Substitutions in a nanobody designed against a bacterial DUF86 protein

The target was a bacterial DUF86 domain-containing protein: MYNRKWKFRVDHILQSIQNIQDYTKSMTFNAFENDRKTVDAVVRNFLIIGEAVKFIPVNVQNRYKDIPWEVMRGMRNVLVHDYDRVKEEVLWETIQLEIQPLIPLLKKILDETDD

The starting design was a 122-residue nanobody (VHH): QVQLVESGGGSVQPGESLRLSCQASGRTDGIYRMAWYRQAPGKQRELVARILRTGDTDYGDSAWGRFTISRDNTRNTVYLQMTSLNVEDTAVYYCNGEALKGLYSSDSEDYWGRGTQVTVSS

Here is the predicted structure of the unmutated complex.
Amino acid sequence: MYNRKWKFRVDHILQSIQNIQDYTKSMTFNAFENDRKTVDAVVRNFLIIGEAVKFIPVNVQNRYKDIPWEVMRGMRNVLVHDYDRVKEEVLWETIQLEIQPLIPLLKKILDETDD
Amino acid sequence: QVQLVESGGGSVQPGESLRLSCQASGRTDGIYRMAWYRQAPGKQRELVARILRTGDTDYGDSAWGRFTISRDNTRNTVYLQMTSLNVEDTAVYYCNGEALKGLYSSDSEDYWGRGTQVTVSS
Repeated sequence: MYNRKWKFRVDHILQSIQNIQDYTKSMTFNAFENDRKTVDAVVRNFLIIGEAVKFIPVNVQNRYKDIPWEVMRGMRNVLVHDYDRVKEEVLWETIQLEIQPLIPLLKKILDETDD
Repeated sequence: QVQLVESGGGSVQPGESLRLSCQASGRTDGIYRMAWYRQAPGKQRELVARILRTGDTDYGDSAWGRFTISRDNTRNTVYLQMTSLNVEDTAVYYCNGEALKGLYSSDSEDYWGRGTQVTVSS
């Protein structure tokens, strides 16, 4: 029963990644950094991702070490405490270079853990 | 723990072109932005161009339309192609890299090369 609760958190991470990709689709960096609403929406979804990771069991995280669980938690902590100092360049690079590879890795968790 | 080494500077005549190179070595994986700055005698250092790991670029006013920044990720090298040079472009050109201080920090640290001299004279 609770095993399905943490799988819901994995689904949350996947949905938040999809939201970030949808929000920034077809944008340039210049468009992104000048679109306050899109930046704020992206930040919100990164916060959701980092919070959800806290509820995924450590044994699951250790089984899937290719996923940067600690980086995902760390991004949430920075955004909560230092939002005004977060550089849009870092957000943009994370969006463009780092979140797409997570999608198949996270889906593998769902496929391999039926119970 | 990042080293930046510029090359390609020299003396040229007005209207000519020059290509600067900056090679990064060491722990380069934390650098999210590379840039070229320049400093003419008696003036403040100014941004010429910057480039992100994504390839996105931005240019300072003095470089717009004449200079092109690019990067080769396989060689850890950033280039500045300068065209239509004039005497006002005479300066020391510095490579700059900006990296986050740590995995969980919004603070950053700058790395600088020693600079390469560009001299434009008739």

The nanobody sat on a largely helical surface. Its CDR2 loop covered the target's Phe29 and the stretch from Glu89 to Glu98. Tyr32 of CDR1 lay against the target's Lys87, Glu89 and Val90, while CDR3 reached from the target's Glu70 and Val71 across to Arg85, Lys87 and Val90. Numbering is sequential along each chain and follows no antibody scheme. Every structure and binding outcome here was computed, and none was measured. Each mutant was made from the best design so far and compared with it.

1. The first mutant combined p.Tyr32Gln and p.Leu52Pro. Tyr32 had touched the target's Lys87, Glu89 and Val90, and Leu52 its Phe29 and Glu89. The pair was predicted to weaken binding greatly, leaving no reliable complex. Losing the aromatic ring or constraining the CDR2 backbone with proline could each have been responsible.

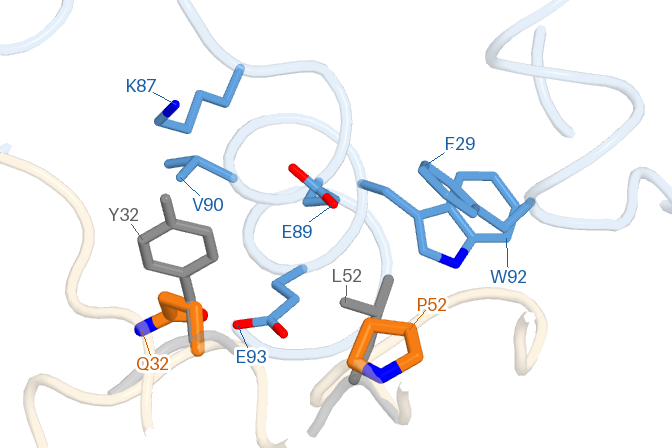
p.Tyr32Gln and p.Leu52Pro overlaid on the earlier pose near the target's Phe29, Glu89 and Val90, with old side chains gray, new ones orange and target residues blue. Throughout, dashed lines are the polar contacts of just the one model drawn; the text goes by what most predictions agree on, which may be fewer bonds.

2. Next came p.Thr54Ile, p.Asp56Met, p.Glu98Val and p.Ser105Val. Thr54 had nestled among the target's Trp92, Glu93, Gln96 and Leu97, and Asp56 had touched Phe29 and hydrogen-bonded to Trp92. The binder's Glu98 had paired with the target's Lys87, and Ser105 had grazed Val78. This set was expected to hurt badly. No dependable pose emerged, perhaps because hydrophobic side chains could not replace the polar bonds.

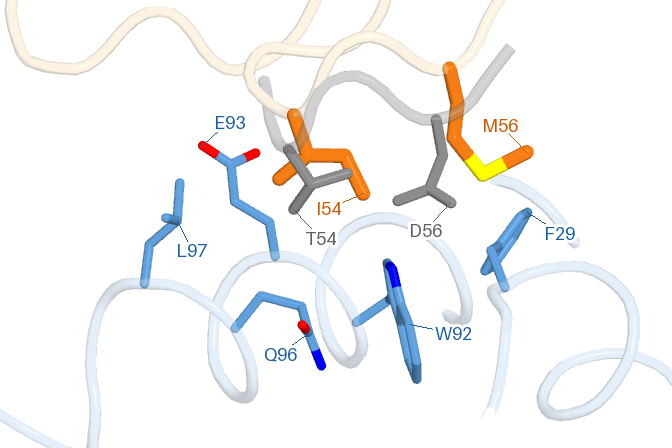
p.Thr54Ile and p.Asp56Met beside the target's Phe29, Trp92, Glu93, Gln96 and Leu97.

3. This mutant carried p.Tyr32Val, p.Arg53Tyr, p.Leu100Phe and p.Tyr104Glu. Arg53 had formed salt bridges with the target's Glu93 and Glu98. Tyr32 and Leu100 had both met the target's Val90, and Tyr104 had hydrogen-bonded to its Glu70. Predicted binding was far weaker, and the nanobody could not be placed with confidence. Removing a positive charge and adding a negative one near target glutamates was a plausible cause.

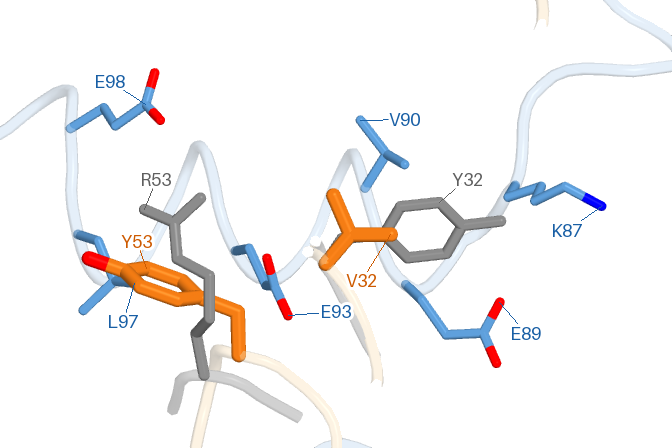
p.Arg53Tyr and p.Tyr32Val overlaid on the earlier pose near the target's Glu89, Val90, Glu93 and Glu98.

4. With p.Arg53Gly and p.Ser108Asp, the binder gave up an arginine that bridged the target's Glu93 and Glu98 and leaned on Leu97, and a serine that only brushed Lys87. The two were expected to hurt severely. No trustworthy complex remained. The arginine seemed the likelier loss, since glycine offers neither charge nor side-chain packing.

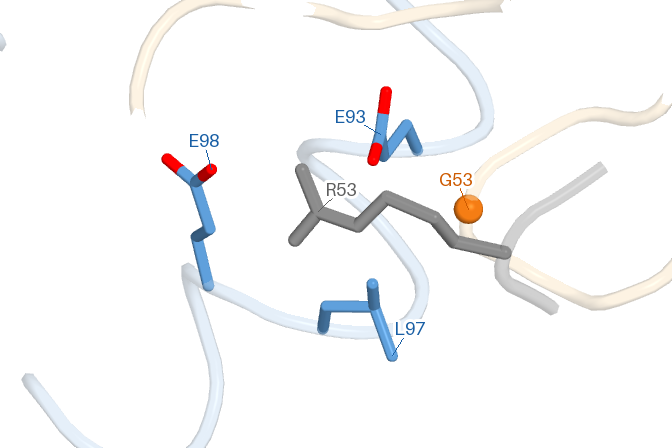
p.Arg53Gly facing the target's Glu93, Leu97 and Glu98.

5. Here p.Tyr32Phe, p.Leu100Pro, p.Tyr104Phe and p.Ser106Gly were combined. Tyr32 and Leu100 had shared the target's Val90, Tyr104 had bonded to its Glu70, and Ser106 had rested against its Arg85. The combination was predicted to weaken binding sharply, and the pose became uncertain. The missing hydroxyls may have mattered, as may the effects of proline and glycine on the shape of CDR3.

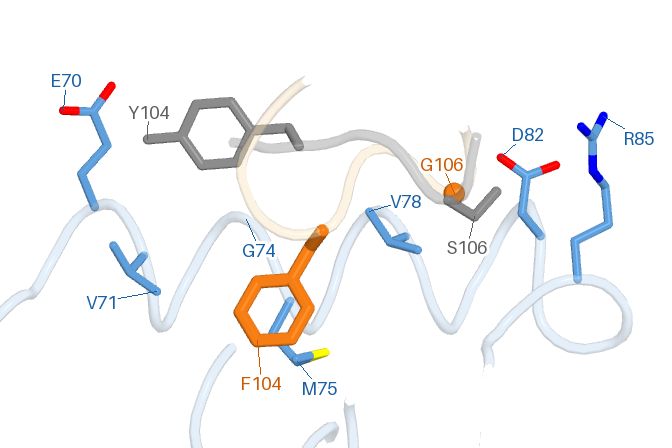
p.Tyr104Phe and p.Ser106Gly overlaid on the earlier pose near the target's Glu70, Gly74 and Arg85.

6. On its own, p.Tyr32Leu replaced the ring lying against the target's Lys87, Glu89 and Val90. It was expected to hurt greatly, and no convincing pose was found. Hydrophobicity alone was evidently insufficient. This partly charged patch may have needed tyrosine's flat ring, its hydroxyl or both.

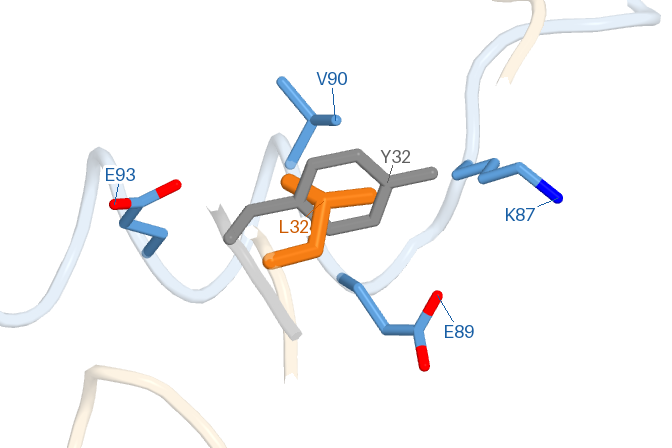
p.Tyr32Leu beside the target's Lys87, Glu89, Val90 and Glu93.

7. The substitution p.Leu103Ile changed a CDR3 residue touching the target's Val71. Predicted binding was about the same, and leucine was retained. Isoleucine made the same contact, suggesting that the position of the branch mattered little.

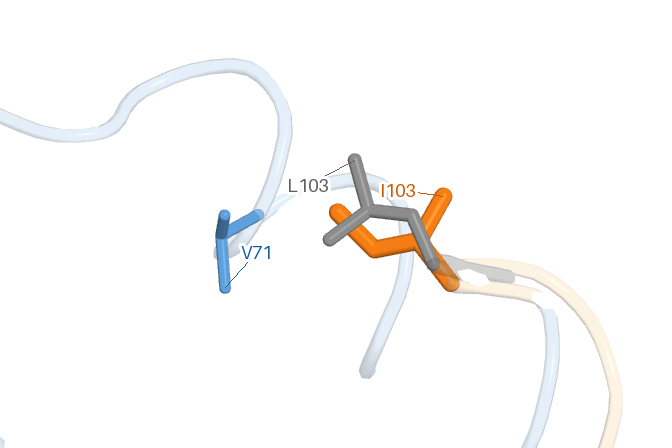
p.Leu103Ile next to the target's Val71.

8. In CDR2, p.Leu52Ile was paired with p.Thr57Ala. Leu52 had touched the target's Phe29 and Glu89, whereas Thr57 had made no lasting contact. The pair was predicted to strengthen binding and became the best design so far. Ile52 kept both contacts and also reached the target's Glu93, while Ala57 stayed clear. A closer fit of isoleucine was the likelier explanation, although it was not tested alone.

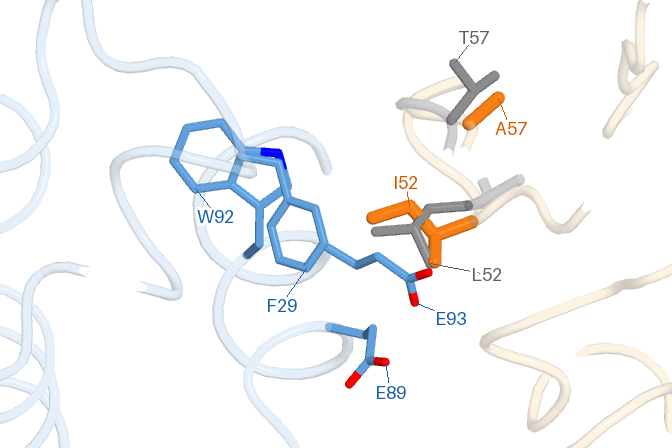
p.Leu52Ile and p.Thr57Ala with the target's Phe29, Glu89, Trp92 and Glu93.

9. This mutant brought together p.Arg50Lys, p.Ile52Glu, p.Ser105Arg and p.Ser106Thr. Arg50 had paired with the target's Glu89, and Ile52 had met Phe29, Glu89 and Glu93. Ser105 had skimmed the target's Val78, and Ser106 had adjoined Asp82 and Arg85. A large weakening of binding was predicted, with no reliable placement. Glu52 was a natural suspect because it would bring negative charge beside the target's glutamates.

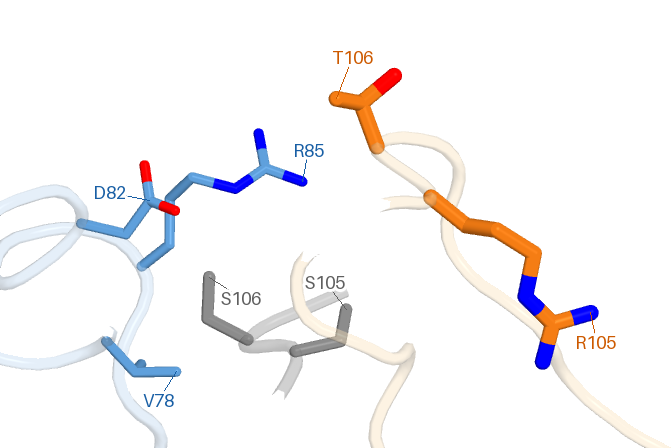
p.Ser106Thr and p.Ser105Arg overlaid on the earlier pose near the target's Val78, Asp82 and Arg85.

10. The single substitution p.Thr54Asn altered the residue tucked against the target's Trp92, Glu93, Gln96 and Leu97. It was expected to hurt badly, and the complex was no longer modelled with confidence. Threonine's compact branch, bearing both a methyl and a hydroxyl, probably fitted this mixed surface better than a longer amide.

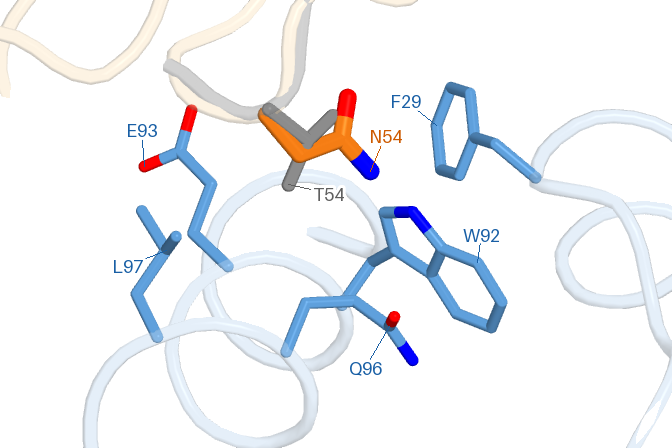
p.Thr54Asn overlaid on the earlier pose among the target's Trp92, Glu93, Gln96 and Leu97.

11. In CDR3, p.Gly102Glu added a side chain where there had been no persistent target contact. It was expected to help and was carried forward. Glu102 merely grazed the target's Asn77, but other binder residues shifted. Arg33 gained a salt bridge with the target's Glu89, and the Leu103 backbone bonded to Asn77. Tyr104 lost a hydrogen bond to the target's Glu70 and came against Val71. The benefit was probably indirect, arising from a resettled loop.

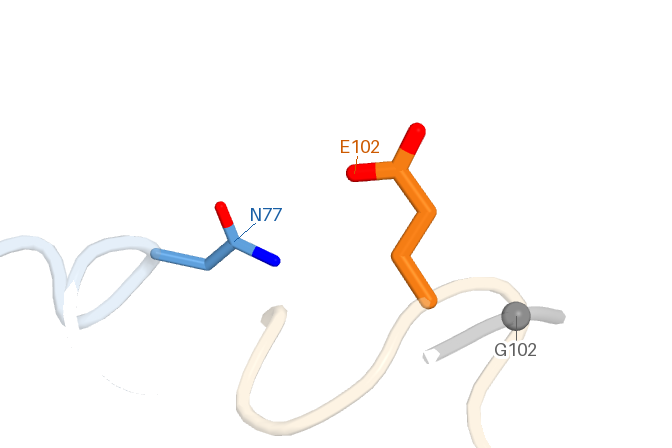
p.Gly102Glu near the target's Asn77, with the old binder overlaid on the new pose.

12. Then p.Leu103Pro and p.Ser106Ala were tried together. Leu103 had met the target's Val71 and Asn77, while Ser106 had bonded to the backbone of the target's Asp84 and touched Arg85. Predicted binding hardly changed, and neither was kept. Pro103 lost contact, and Ala106 lay against the target's Asp82 and Arg85. The old hydrogen bonds appeared dispensable.

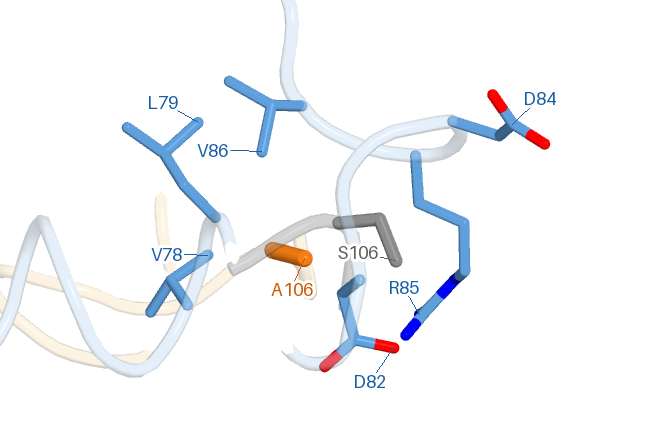
p.Ser106Ala beside the target's Asp82, Asp84 and Arg85.

13. Made alone, p.Leu103Pro replaced the leucine that touched the target's Val71 and bonded through its backbone to Asn77. It was expected neither to help nor to hurt appreciably, and was set aside. Proline only brushed the target's Gly74 and Asn77, implying that leucine had contributed little.

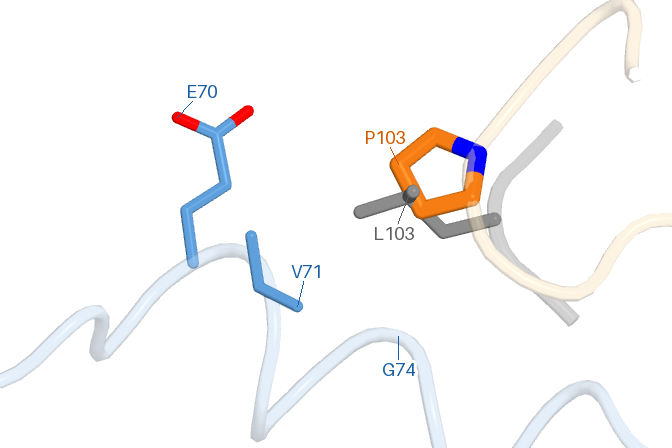
p.Leu103Pro near the target's Glu70, Val71 and Gly74.

14. This mutant combined p.Asp29Ser, p.Ile52Leu, p.Leu103Pro and p.Glu109Tyr. Ile52 had touched the target's Phe29, Glu89 and Glu93, and Leu103 its Val71 and Asn77, while the other two had no regular partners. The set was predicted to weaken binding. Leu52 missed the target's Glu93, and the other new residues made no lasting contact. Thr54 lost the target's Trp92 and Tyr104 lost Gly74, although Arg50 gained Phe29 and Ser106 bonded to Asp82. Looser CDR2 packing may have been the cause.

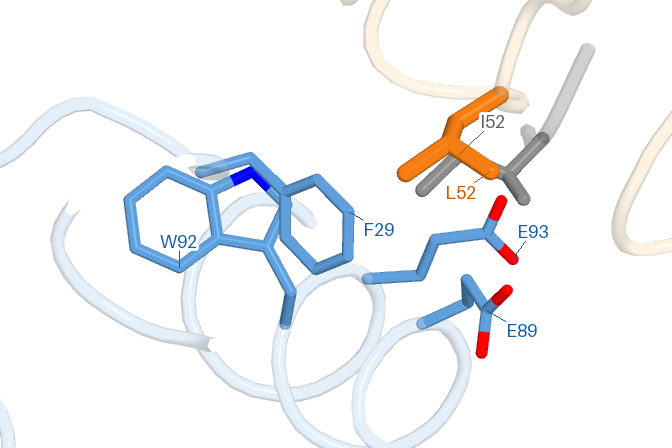
p.Ile52Leu beside the target's Phe29, Glu89, Trp92 and Glu93.

15. With p.Ser108Thr, a methyl group was added to a residue at the fringe of the target's Lys87. Binding was predicted to stay much the same, so serine remained. Threonine was equally peripheral, which probably explained the tolerance, although Tyr104 gained contact with the target's Val78.

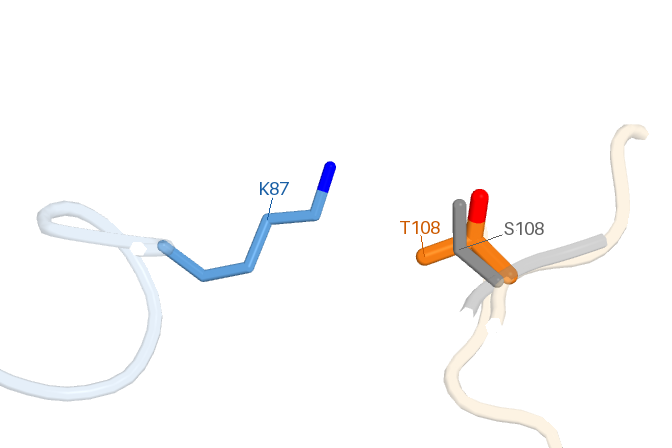
p.Ser108Thr near the target's Lys87.

16. The substitutions p.Tyr32Asp and p.Ser106Pro replaced the ring against the target's Lys87, Glu89 and Val90 and the serine bonded to its Asp84 backbone. They were expected to hurt severely, and no credible pose resulted. Aspartate lacked the ring and put negative charge near the target's Glu89, though proline may also have distorted CDR3.

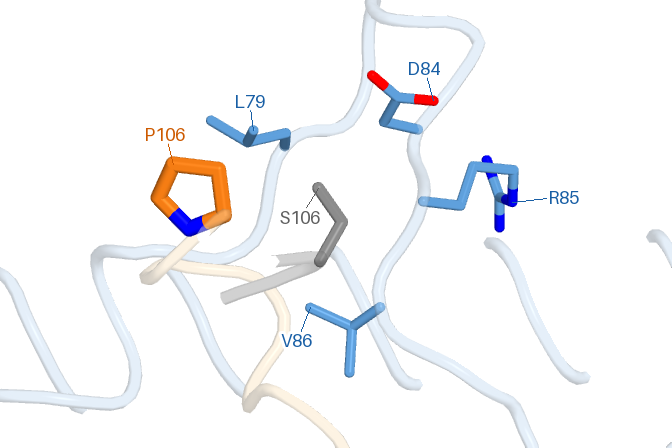
p.Ser106Pro overlaid on the earlier pose near the target's Asp84, Arg85 and Val86.

17. In CDR3, p.Glu98Pro, p.Leu103Pro, p.Ser106Ala and p.Ser108Thr were combined. The binder's Glu98 had formed a salt bridge with the target's Lys87, which Ser108 grazed. Leu103 had met the target's Val71 and Asn77, and Ser106 its Asp84 and Arg85. Together they were predicted to strengthen binding, and all were carried forward. Pro98 made no lasting contact, Pro103 touched the target's Val71, the Ala106 backbone bonded to His81, and Thr108 bonded to Tyr83. Tyr32 exchanged the target's Lys87 and Glu89 for Val86, Arg33 bonded to the Asp84 backbone, and Arg50 came close to the like-charged Arg85. The other substitutions had been neutral earlier, so Pro98 may have reshaped the loop, but the gain could have required the whole combination.

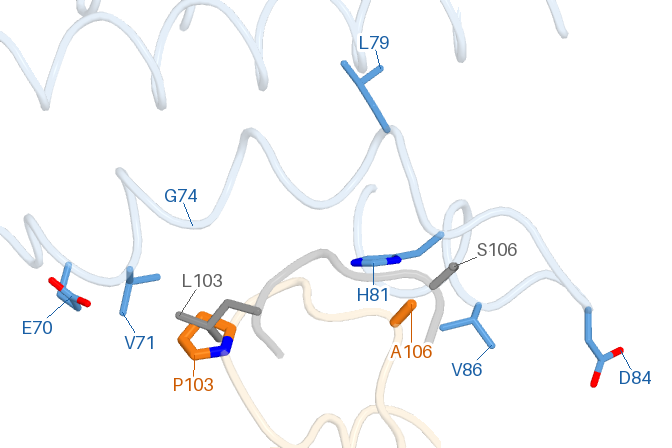
p.Ser106Ala and p.Leu103Pro with the target's Val71, Gly74, His81 and Asp84.

18. Larger side chains came with p.Leu100Trp and p.Ser105Arg. Leu100 had rested on the target's Val90, and Ser105 had lightly met its His81. The pair was predicted to weaken binding greatly, leaving the pose in doubt. Either residue could have crowded the interface.

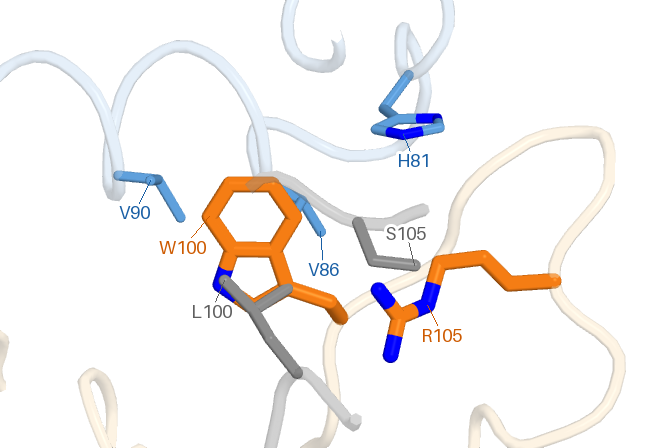
p.Leu100Trp and p.Ser105Arg overlaid on the earlier pose near the target's His81, Val86 and Val90.

19. Here p.Asp29Ser accompanied the reversions p.Ile52Leu, p.Ala57Thr and p.Ala106Ser. Ile52 had touched the target's Phe29, Glu89 and Glu93, and the Ala106 backbone had bonded to its His81. Asp29 and Ala57 had no stable partners. The mutant was expected to hurt. Leu52 again missed the target's Glu93, and the other new residues made no lasting contact. Arg33 lost its bond to the target's Asp84, while Arg50 left Arg85 and paired with Glu89. The result fitted a preference for Ile52, although both mutants restoring leucine also carried Ser29.

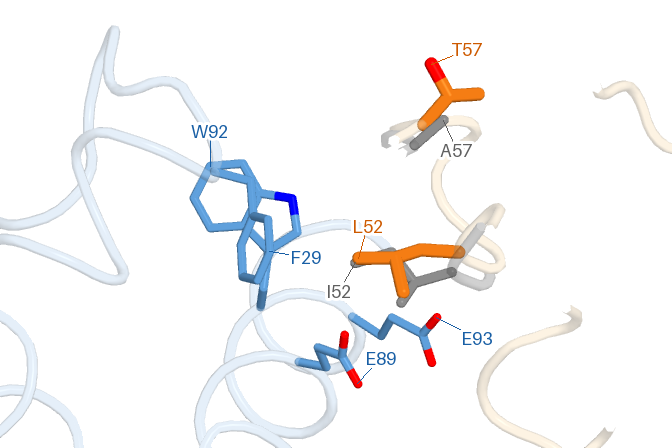
p.Ile52Leu and p.Ala57Thr with the target's Phe29, Glu89, Trp92 and Glu93.

The best design overall was mutant 17, which was predicted to bind far more strongly than the start and had a confidently modelled interface. It carried p.Leu52Ile, p.Thr57Ala, p.Glu98Pro, p.Gly102Glu, p.Leu103Pro, p.Ser106Ala and p.Ser108Thr.

Its sequence was: QVQLVESGGGSVQPGESLRLSCQASGRTDGIYRMAWYRQAPGKQRELVARIIRTGDADYGDSAWGRFTISRDNTRNTVYLQMTSLNVEDTAVYYCNGPALKEPYSADTEDYWGRGTQVTVSS

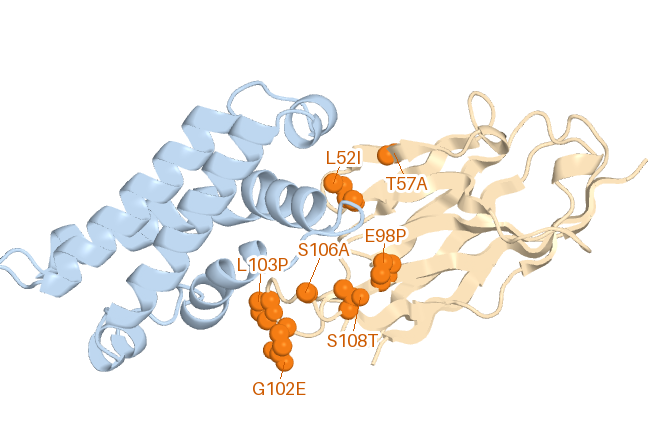
The whole final complex, with the target pale blue, the binder pale orange and side chains that differ from the start shown as orange spheres.

The predictions favored a CDR2 closely fitted to the target's helix around Glu93. Its side chains were a branched hydrophobic Ile52 against Phe29, Glu89 and Glu93, a positive Arg53 bridging Glu93 and Glu98, a compact Thr54 beside Trp92 and Leu97, and Asp56 bonding to Trp92. Nearby, the binder's Arg33 paired with the target's Glu89, and its Asp58 with Arg85.

Around the target's Val90, the predictions favored aromatic and medium-sized hydrophobic residues, supplied by Tyr32, Leu100 and Tyr104. Tyr32 also touched the target's Val86, and Tyr104 lay among its Phe46, Val71, Gly74 and Met75 while hydrogen-bonding to Thr94. In CDR3, Glu102 and the combination containing Pro98 seemed to help through loop shape, with small residues at 106 and 108 bonding to the target's His81 and Tyr83. Position 103 accepted leucine, isoleucine or proline.

The substitutions most clearly disfavored were leucine at binder position 32 and asparagine at 54. On weaker evidence from combined substitutions, the predictions also argued against removing Arg53, placing acidic residues near the target's glutamates, and adding bulk at binder positions 100 and 105.